# Fitting a nanobody to a bacterial mRNA interferase

This site on a bacterial mRNA interferase poses a problem of mixed chemistry. Nonpolar side chains on its strands lie beside loops bearing charged groups and exposed backbone, so a binder has to cover the former while making up for any water it strips from the latter.

Target sequence: MVILQGDIYWLHLSEPKGSEPGYSHPVVIISNDSFNISNINTVSVVLLTSNQKWANIIGNVRLLKGEGNLPKSCIANITQITTINKSELGEKIGKLSNSKIEEIIAGINFYIKRRII

Starting nanobody: QVQLQESGGGLVQPGGSLRLSCAASGTTFSNSIVGWYRQAPGKERELVASIDDDDSIYYAESVEGRFTISRDNVKNTLYLQMNSLKPEDTAMYYCRDYDYRSWGQGTQVTVSS

Predicted complex (target, then binder):
């Protein structure tokens, strides 16, 4: 399984247990490919939320229905950066355009850039 | 436990029609984000159509005008009506609920003369 920056995956949130379903959630790979193709066991991701209240957070990126095979408009929530094991990724949903990848990276930089207040 | 079972696939000639069904148990399709995906041999799965939790509908450009997605909340079933089928529509078709990790077995659609 080759994991690349800008890929969208179903992240496995929980395993099925008895009659309880296993849950998943879409994420975008944000770690760069020098690390992604290495033997490091982890990747860094941004959660995609369908909750539109997050659309107005500065730096967040709107993704339309059908972009990257997403079935619903989503917000890349740049404040929810998570590092996960590669084994927690489910199936690949799709891939973002380079311009959307760059928008997300810019949003992350805006979020983490040191500011003196 | 969420289980999805697709049906309705088959062999058809170009220009033909098929109606796919997806029966769900362990979840309800009402107020869910649900969709149809397809995977041709040697290709990645792609989204074909979806119904949002507000009933808004999306179609991939390649199928718009030919395919119609719908759901029956009484029967808890998702449908895909496929008209004017082309050889390019040949694929395994899957339904999926956005929130759950389960995929069904899929149903094969083959369009050939």
């Amino acid at each position: 399984m080759v994991i690349l920056q800008g890929d969208i995956y179903w992240l496995h949130l929980s395993e099925p247990k008895g009659s309880e379903p296993g849950y998943s959630h879409p994420v975008v790979i944000i770690s760069n490919d020098s690390f992604n193709i290495s033997n490091i066991n982890t990747v860094s991701v941004v959660l995609l939320t369908s909750n539109q209240k997050w659309a107005n957070i500065i730096g967040n990126v709107r993704l339309l229905k059908g972009e990257g095979n997403l079935p619903k408009s989503c917000i890349a929530n740049i404040t929810q950066i998570t590092t996960i094991n590669k084994s927690e990724l489910g199936e690949k949903i799709g891939k973002l355009s380079n311009s959307k990848i760059e928008e997300i990276i810019a949003g992350i930089n805006f979020y983490i850039k040191r500011r003196i207040i | 436990q969420v289980q999805l079972q697709e049906s309705g696939g088959g062999l058809v000639q170009p220009g033909g029609s098929l109606r796919l069904s997806c029966a769900a148990s362990g979840t309800t399709f009402s107020n869910s984000i649900v969709g149809w995906y397809r995977q041709a041999p040697g290709k990645e799965r792609e989204l074909v159509a979806s119904i949002d939790d507000d009933d808004s509908i999306y179609y991939a450009e390649s199928v718009e005008g030919r395919f119609t997605i719908s759901r029956d909340n009484v029967k808890n079933t998702l449908y895909l009506q496929m008209n004017s089928l082309k050889p390019e529509d040949t694929a395994m078709y899957y339904c999926r609920d956005y929130d759950y990790r389960s995929w069904g077995q899929g149903t094969q659609v083959t369009v050939s003369s």

All structures and outcomes here are computed predictions, judged at the interface rather than measured. Numbering is sequential along each chain and follows no antibody scheme. Every change is made in the binder, and each variant is compared with its parent, the best design so far.

## 1. D52E

In CDR2, D52 lies against target K65 and K72 and forms salt bridges with both. With glutamate here, predicted affinity decreases. No reliable pose emerges, but since the charge is preserved, the extra length may be responsible.

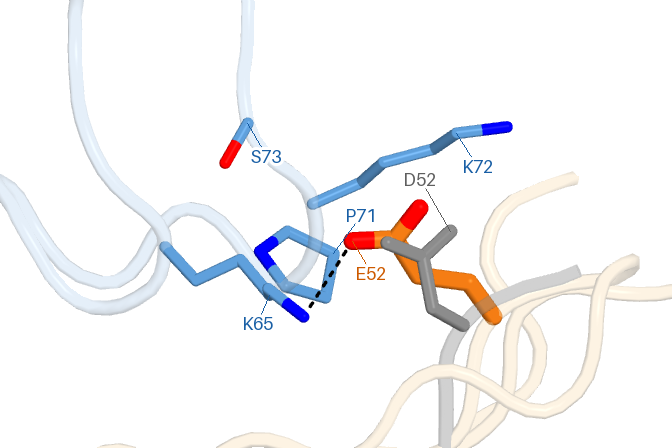
D52E, with the old side chain gray, the new one orange, and target K65, P71 and K72 blue. In every panel, a dashed line is a polar contact in that particular model; a bond that most other predictions lack is treated as absent in the text.

## 2. R101K

R101 in CDR3 touches target H12, P16 and G22, hydrogen-bonds to H12 and the S14 and G22 backbones, and pairs with E15. The lysine variant is expected to be a much weaker binder. Its placement is uncertain, though the result suggests that positive charge alone cannot substitute for arginine.

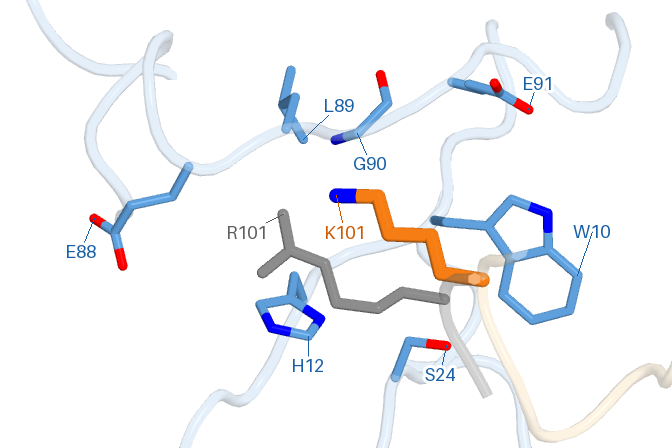
R101K near target W10, H12, S24 and E91.

## 3. R96W

R96, also in CDR3, rests on target W10 and hydrogen-bonds to target S24. Tryptophan is predicted to destabilize the complex greatly. The model settles on no clear pose; the broad indole may fit poorly here.

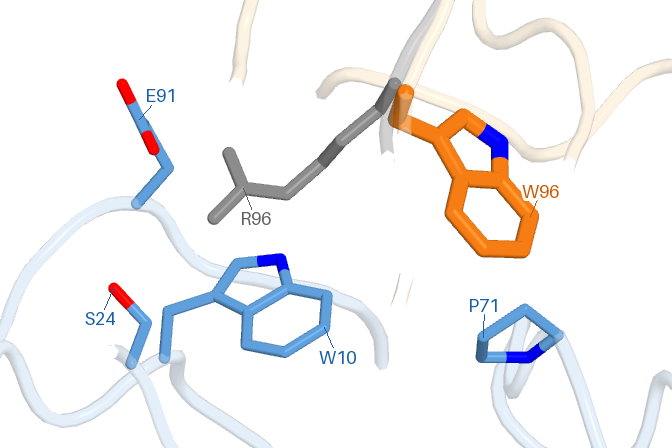
R96W near target W10, S24, P71 and E91.

## 4. D52E + D53W

D52 forms salt bridges with target K65 and K72, and its neighbor D53 also pairs with K72. Predicted affinity falls sharply when both change. The new contacts are unresolved. Losing an acid beside K72 may compound the cost of D52E, though D53W is not tested alone.

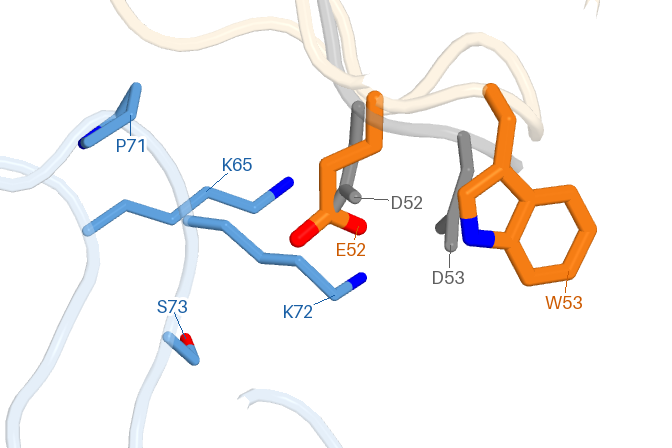
D52E + D53W laid onto the parent's pose beside target K65, P71 and K72.

## 5. D52N

Asparagine keeps the size of D52 but removes the charge that pairs with target K65 and K72. This is predicted to impair binding severely. No dependable structure results, but such a close match in shape points to the charge as important.

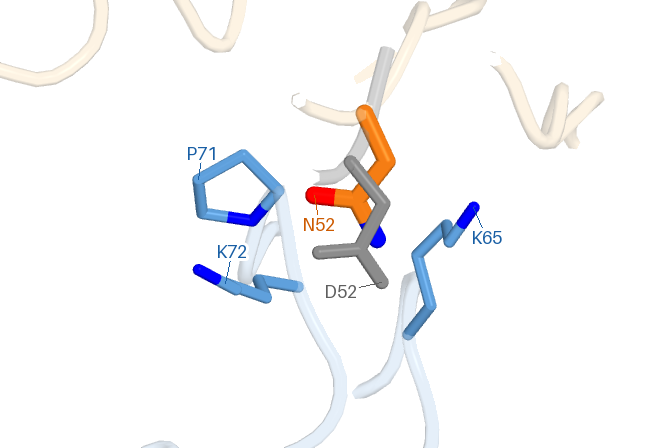
D52N beside target K65, P71 and K72.

## 6. S56N + R96T

S56 in CDR2 only grazes target K65, while R96 contacts target W10 and S24. Together, the changes give a large decrease in predicted affinity, with no trustworthy pose. Threonine may be too short to reach W10, but either change could be responsible.

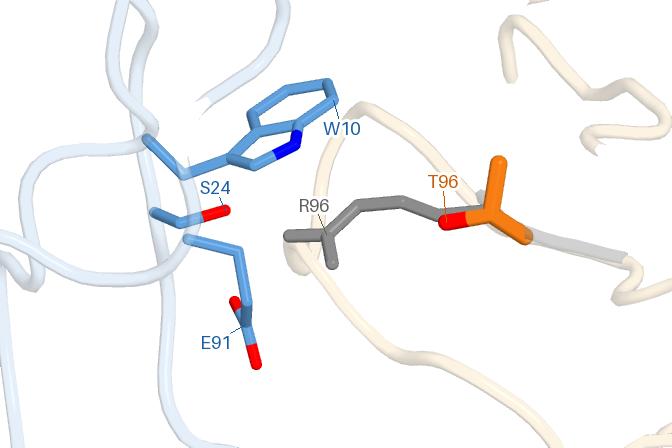
R96T laid onto the parent's pose near target W10, S24 and E91.

## 7. Y58Q

The ring of Y58 in CDR2 lies against target K65 and G66. With glutamine, the nanobody is expected to be a far weaker binder. Its position is unclear, but a flexible amide probably cannot replace a flat surface against this loop.

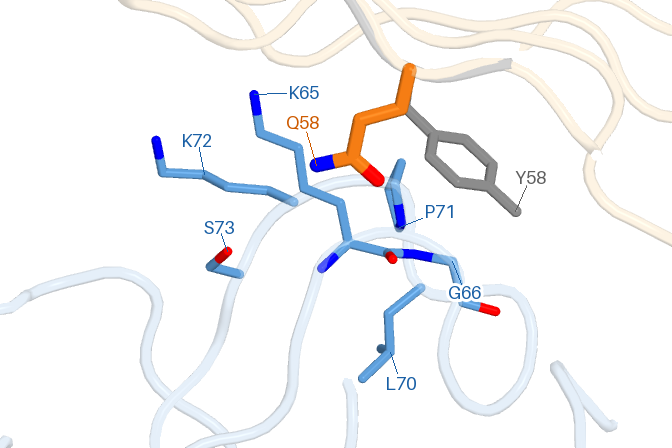
Y58Q overlaid on the parent's pose by target K65 and G66.

## 8. D52W

Tryptophan replaces the small acid that engages target K65 and K72. Predicted affinity falls steeply. Without a firm pose, the likely explanation is lost charge pairing, perhaps worsened by crowding.

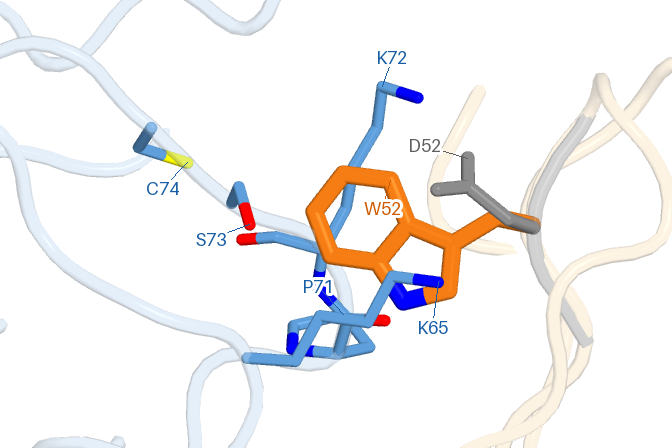
D52W overlaid on the parent's pose by target K65, P71 and K72.

## 9. S50M

S50 in CDR2 sits against target P71 and hydrogen-bonds to its backbone. Methionine is predicted to destabilize the complex substantially. Its contacts cannot be assigned, but it lacks the hydroxyl and may be too long for so close an approach.

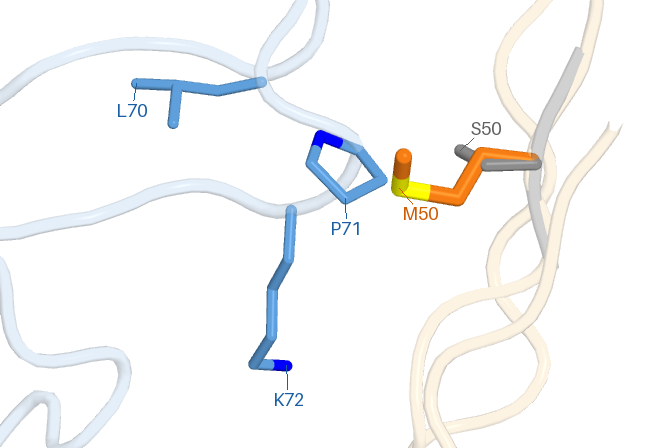
S50M laid onto the parent's pose by target L70, P71 and K72.

## 10. D52W + Y58L

These changes remove both the acid facing target K65 and K72 and the ring covering target K65 and G66. The pair is predicted to impair binding heavily, and no convincing pose appears. D52W is already costly alone, so leucine's effect remains unknown.

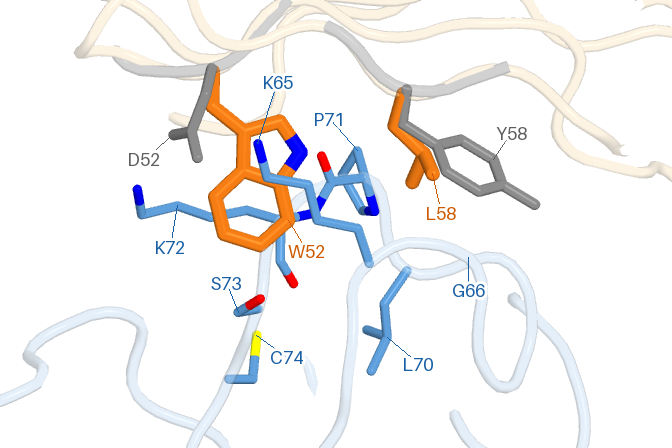
D52W + Y58L laid onto the parent's pose near target K65, G66 and K72.

## 11. S56E

S56, at the edge of contact with target K65, becomes a longer, acidic residue. Predicted affinity rises sharply, and this variant becomes the parent. E56 forms a salt bridge with K65, and binder D54 gains one with target K72. Binder D52 loses its bridge to K65, and binder L47 its packing against target P71. Glutamate probably supplies both the reach and the charge to engage the lysine.

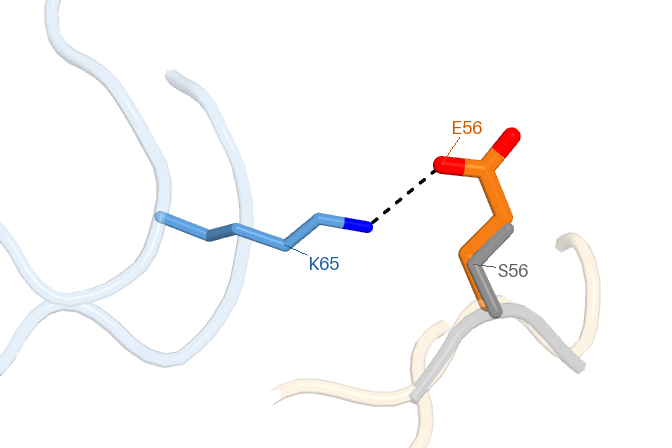
S56E beside target K65.

## 12. E56Y

Tyrosine takes the place of E56, the new salt-bridge partner of target K65. The variant is expected to be a much weaker binder. The pose is unresolved, but a neutral ring presumably cannot make up for the lost charge pair.

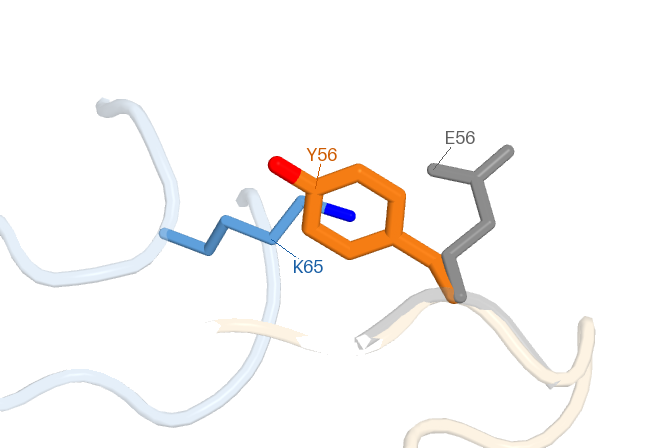
E56Y overlaid on the parent's pose beside target K65.

## 13. R96Y

R96, which contacts target W10 and S24, becomes tyrosine. Predicted affinity increases, and the change is carried forward. Y96 hydrogen-bonds to W10, while binder Y37, L47 and R101 gain packing against target N69, P71 and W10, respectively. Binder Q1, V2 and E44 lose contacts with target S19, P21 and K92. Tyrosine may place a polar tip where neither tryptophan nor threonine can.

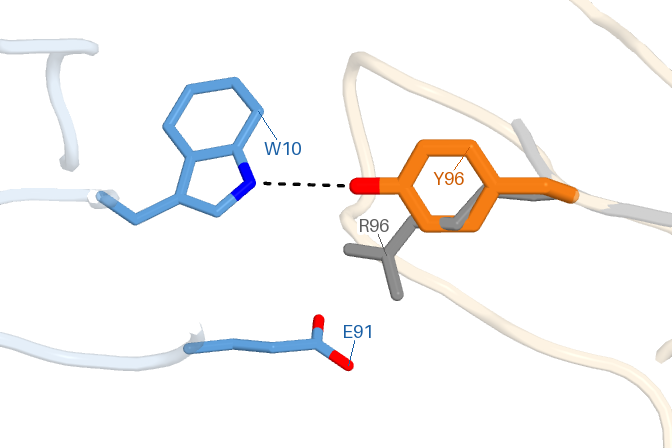
R96Y near target W10 and E91, with the old binder laid onto the new pose.

## 14. Y98R

Y98 in CDR3 lies against target W10 and P71 in this parent. Arginine is predicted to destabilize the complex severely. No clear pose is found, but these largely nonpolar neighbors would probably offer a buried charge little compensation.

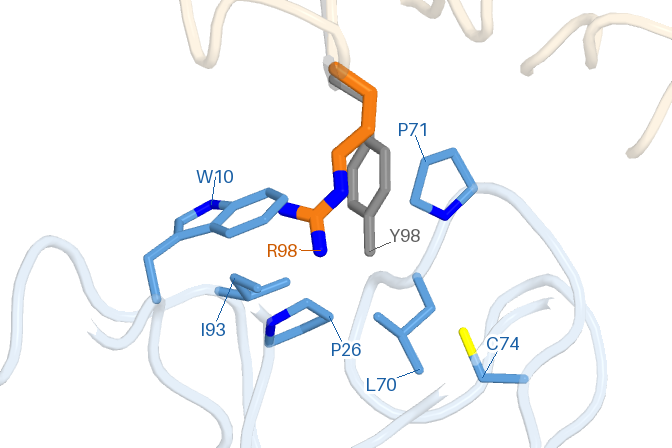
Y98R laid onto the parent's pose among target W10, P26, L70, P71 and I93.

## 15. Y98W

The same tyrosine, against target W10 and P71, now becomes tryptophan. This is predicted to improve binding, and W98 joins the parent. It keeps both contacts and also reaches target P26, L70 and I93, suggesting that the larger ring fills this hydrophobic patch better. Elsewhere, binder D53 gains packing against target K72, and binder L47 leaves P71.

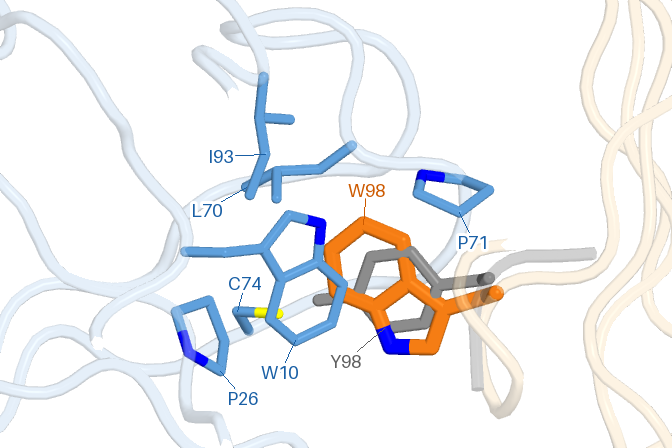
Y98W among target W10, P26, L70, P71 and I93.

## 16. D54Y + Y58T

D54 now only brushes target K72, while Y58 covers target K65 and G66. Changing both makes predicted affinity fall greatly. Y54 finds no stable contact, and T58 touches K65 but not G66. Packing of binder Y37 against target N69 and of binder D53 against K72 also disappears. Less loop coverage and less negative charge may both contribute.

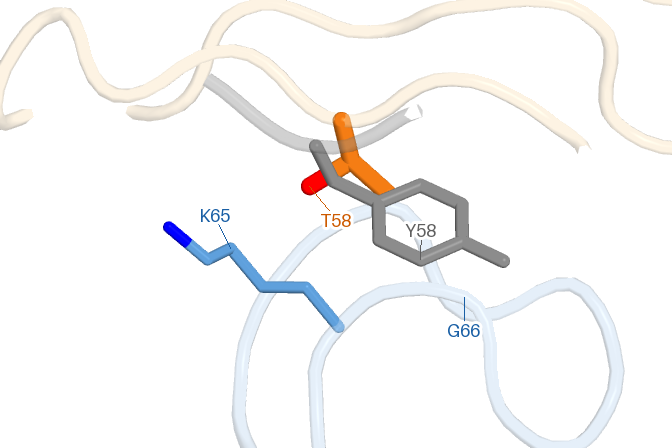
Y58T beside target K65 and G66.

## 17. E56W

E56, paired with target K65, becomes tryptophan. The result is expected to be a far weaker binder. W56 hardly reaches K65, and binder D53 no longer rests against target K72. As with tyrosine, aromatic bulk seems a poor substitute for the acid.

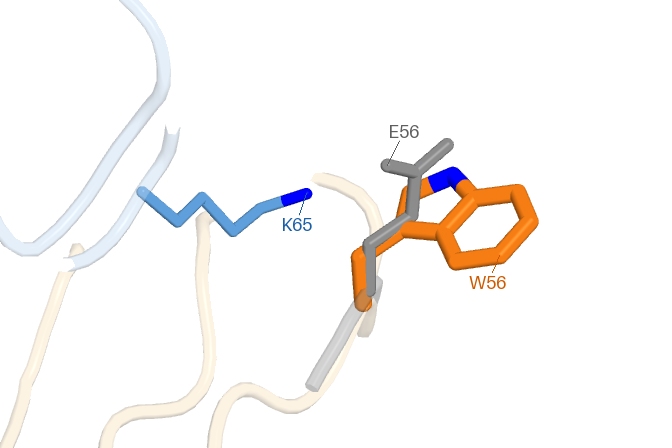
E56W beside target K65.

## 18. D52Y

In this parent, D52 again bridges to target K65 and lies against target K72. Tyrosine brings a large decrease in predicted affinity. The geometry is uncertain, but the result fits a preference for a short acid at this position.

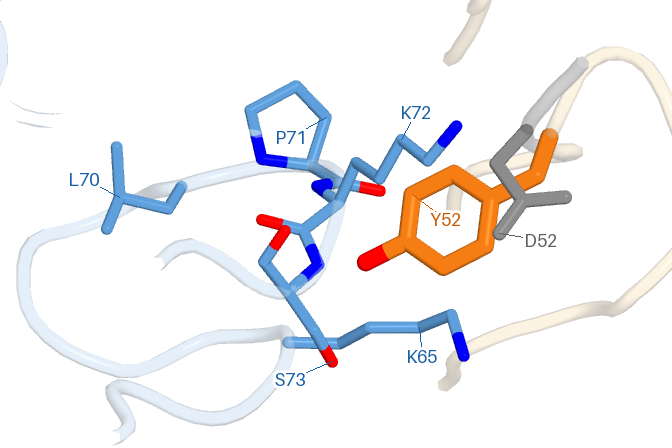
D52Y overlaid on the parent's pose near target K65, P71 and K72.

## 19. I33T + R101Q

I33 in CDR1 touches target P71 and K72, and R101 now lies against target W10 and S24. The pair is predicted to stabilize the complex and is kept. T33 retains its packing and adds a hydrogen bond to K72, while Q101 stays against W10. Binder L47 regains P71, although binder D52 and D53 lose packing against K72. The new hydrogen bond may help, as may shedding a positive charge, but neither change is tested alone.

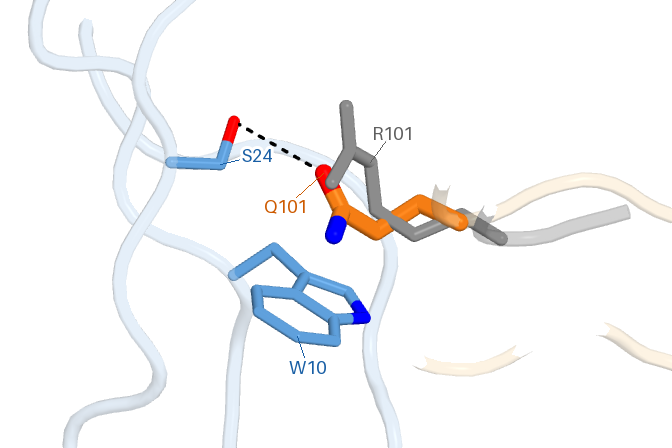
R101Q near target W10 and S24.

## What this target wants

The best design carries I33T + S56E + R96Y + Y98W + R101Q. Its interface is modelled with confidence, and it is expected to be a much stronger binder than the starting nanobody.

Final sequence: QVQLQESGGGLVQPGGSLRLSCAASGTTFSNSTVGWYRQAPGKERELVASIDDDDEIYYAESVEGRFTISRDNVKNTLYLQMNSLKPEDTAMYYCYDWDYQSWGQGTQVTVSS

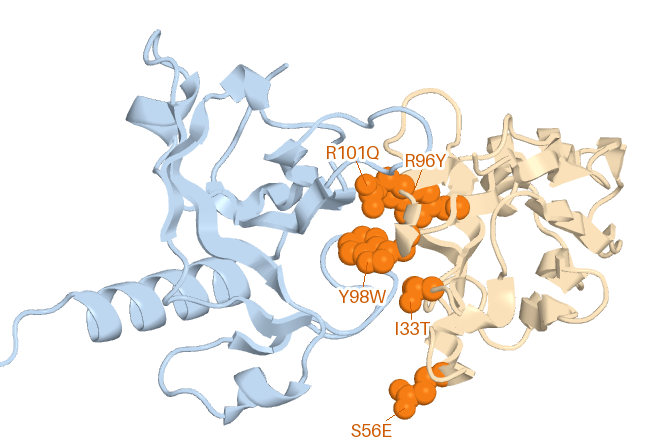
The final complex, with the target pale blue, the binder pale orange and the changed side chains as orange spheres.

The predictions favor acids facing target K65 and K72: a short aspartate at binder position 52 and glutamate at 56, with D53 retained. Along the same loop, they favor the binder's small S50 and aromatic Y58. The nonpolar patch of target W10, P26, L70, P71 and I93 suits tryptophan at binder position 98, with tyrosine at 96 hydrogen-bonding to W10. Binder T33 and Q101 are supported only as a pair. The framework adds contacts that no variant tests directly, from Y37, R45 and L47 to target N69 and from R45 and W103 to target E91.

On the binder, the predictions argue against lengthening or neutralizing D52, methionine at 50, aromatics at 56 and removing the ring at 58. They also disfavor tryptophan at 96, arginine at 98 and lysine at 101.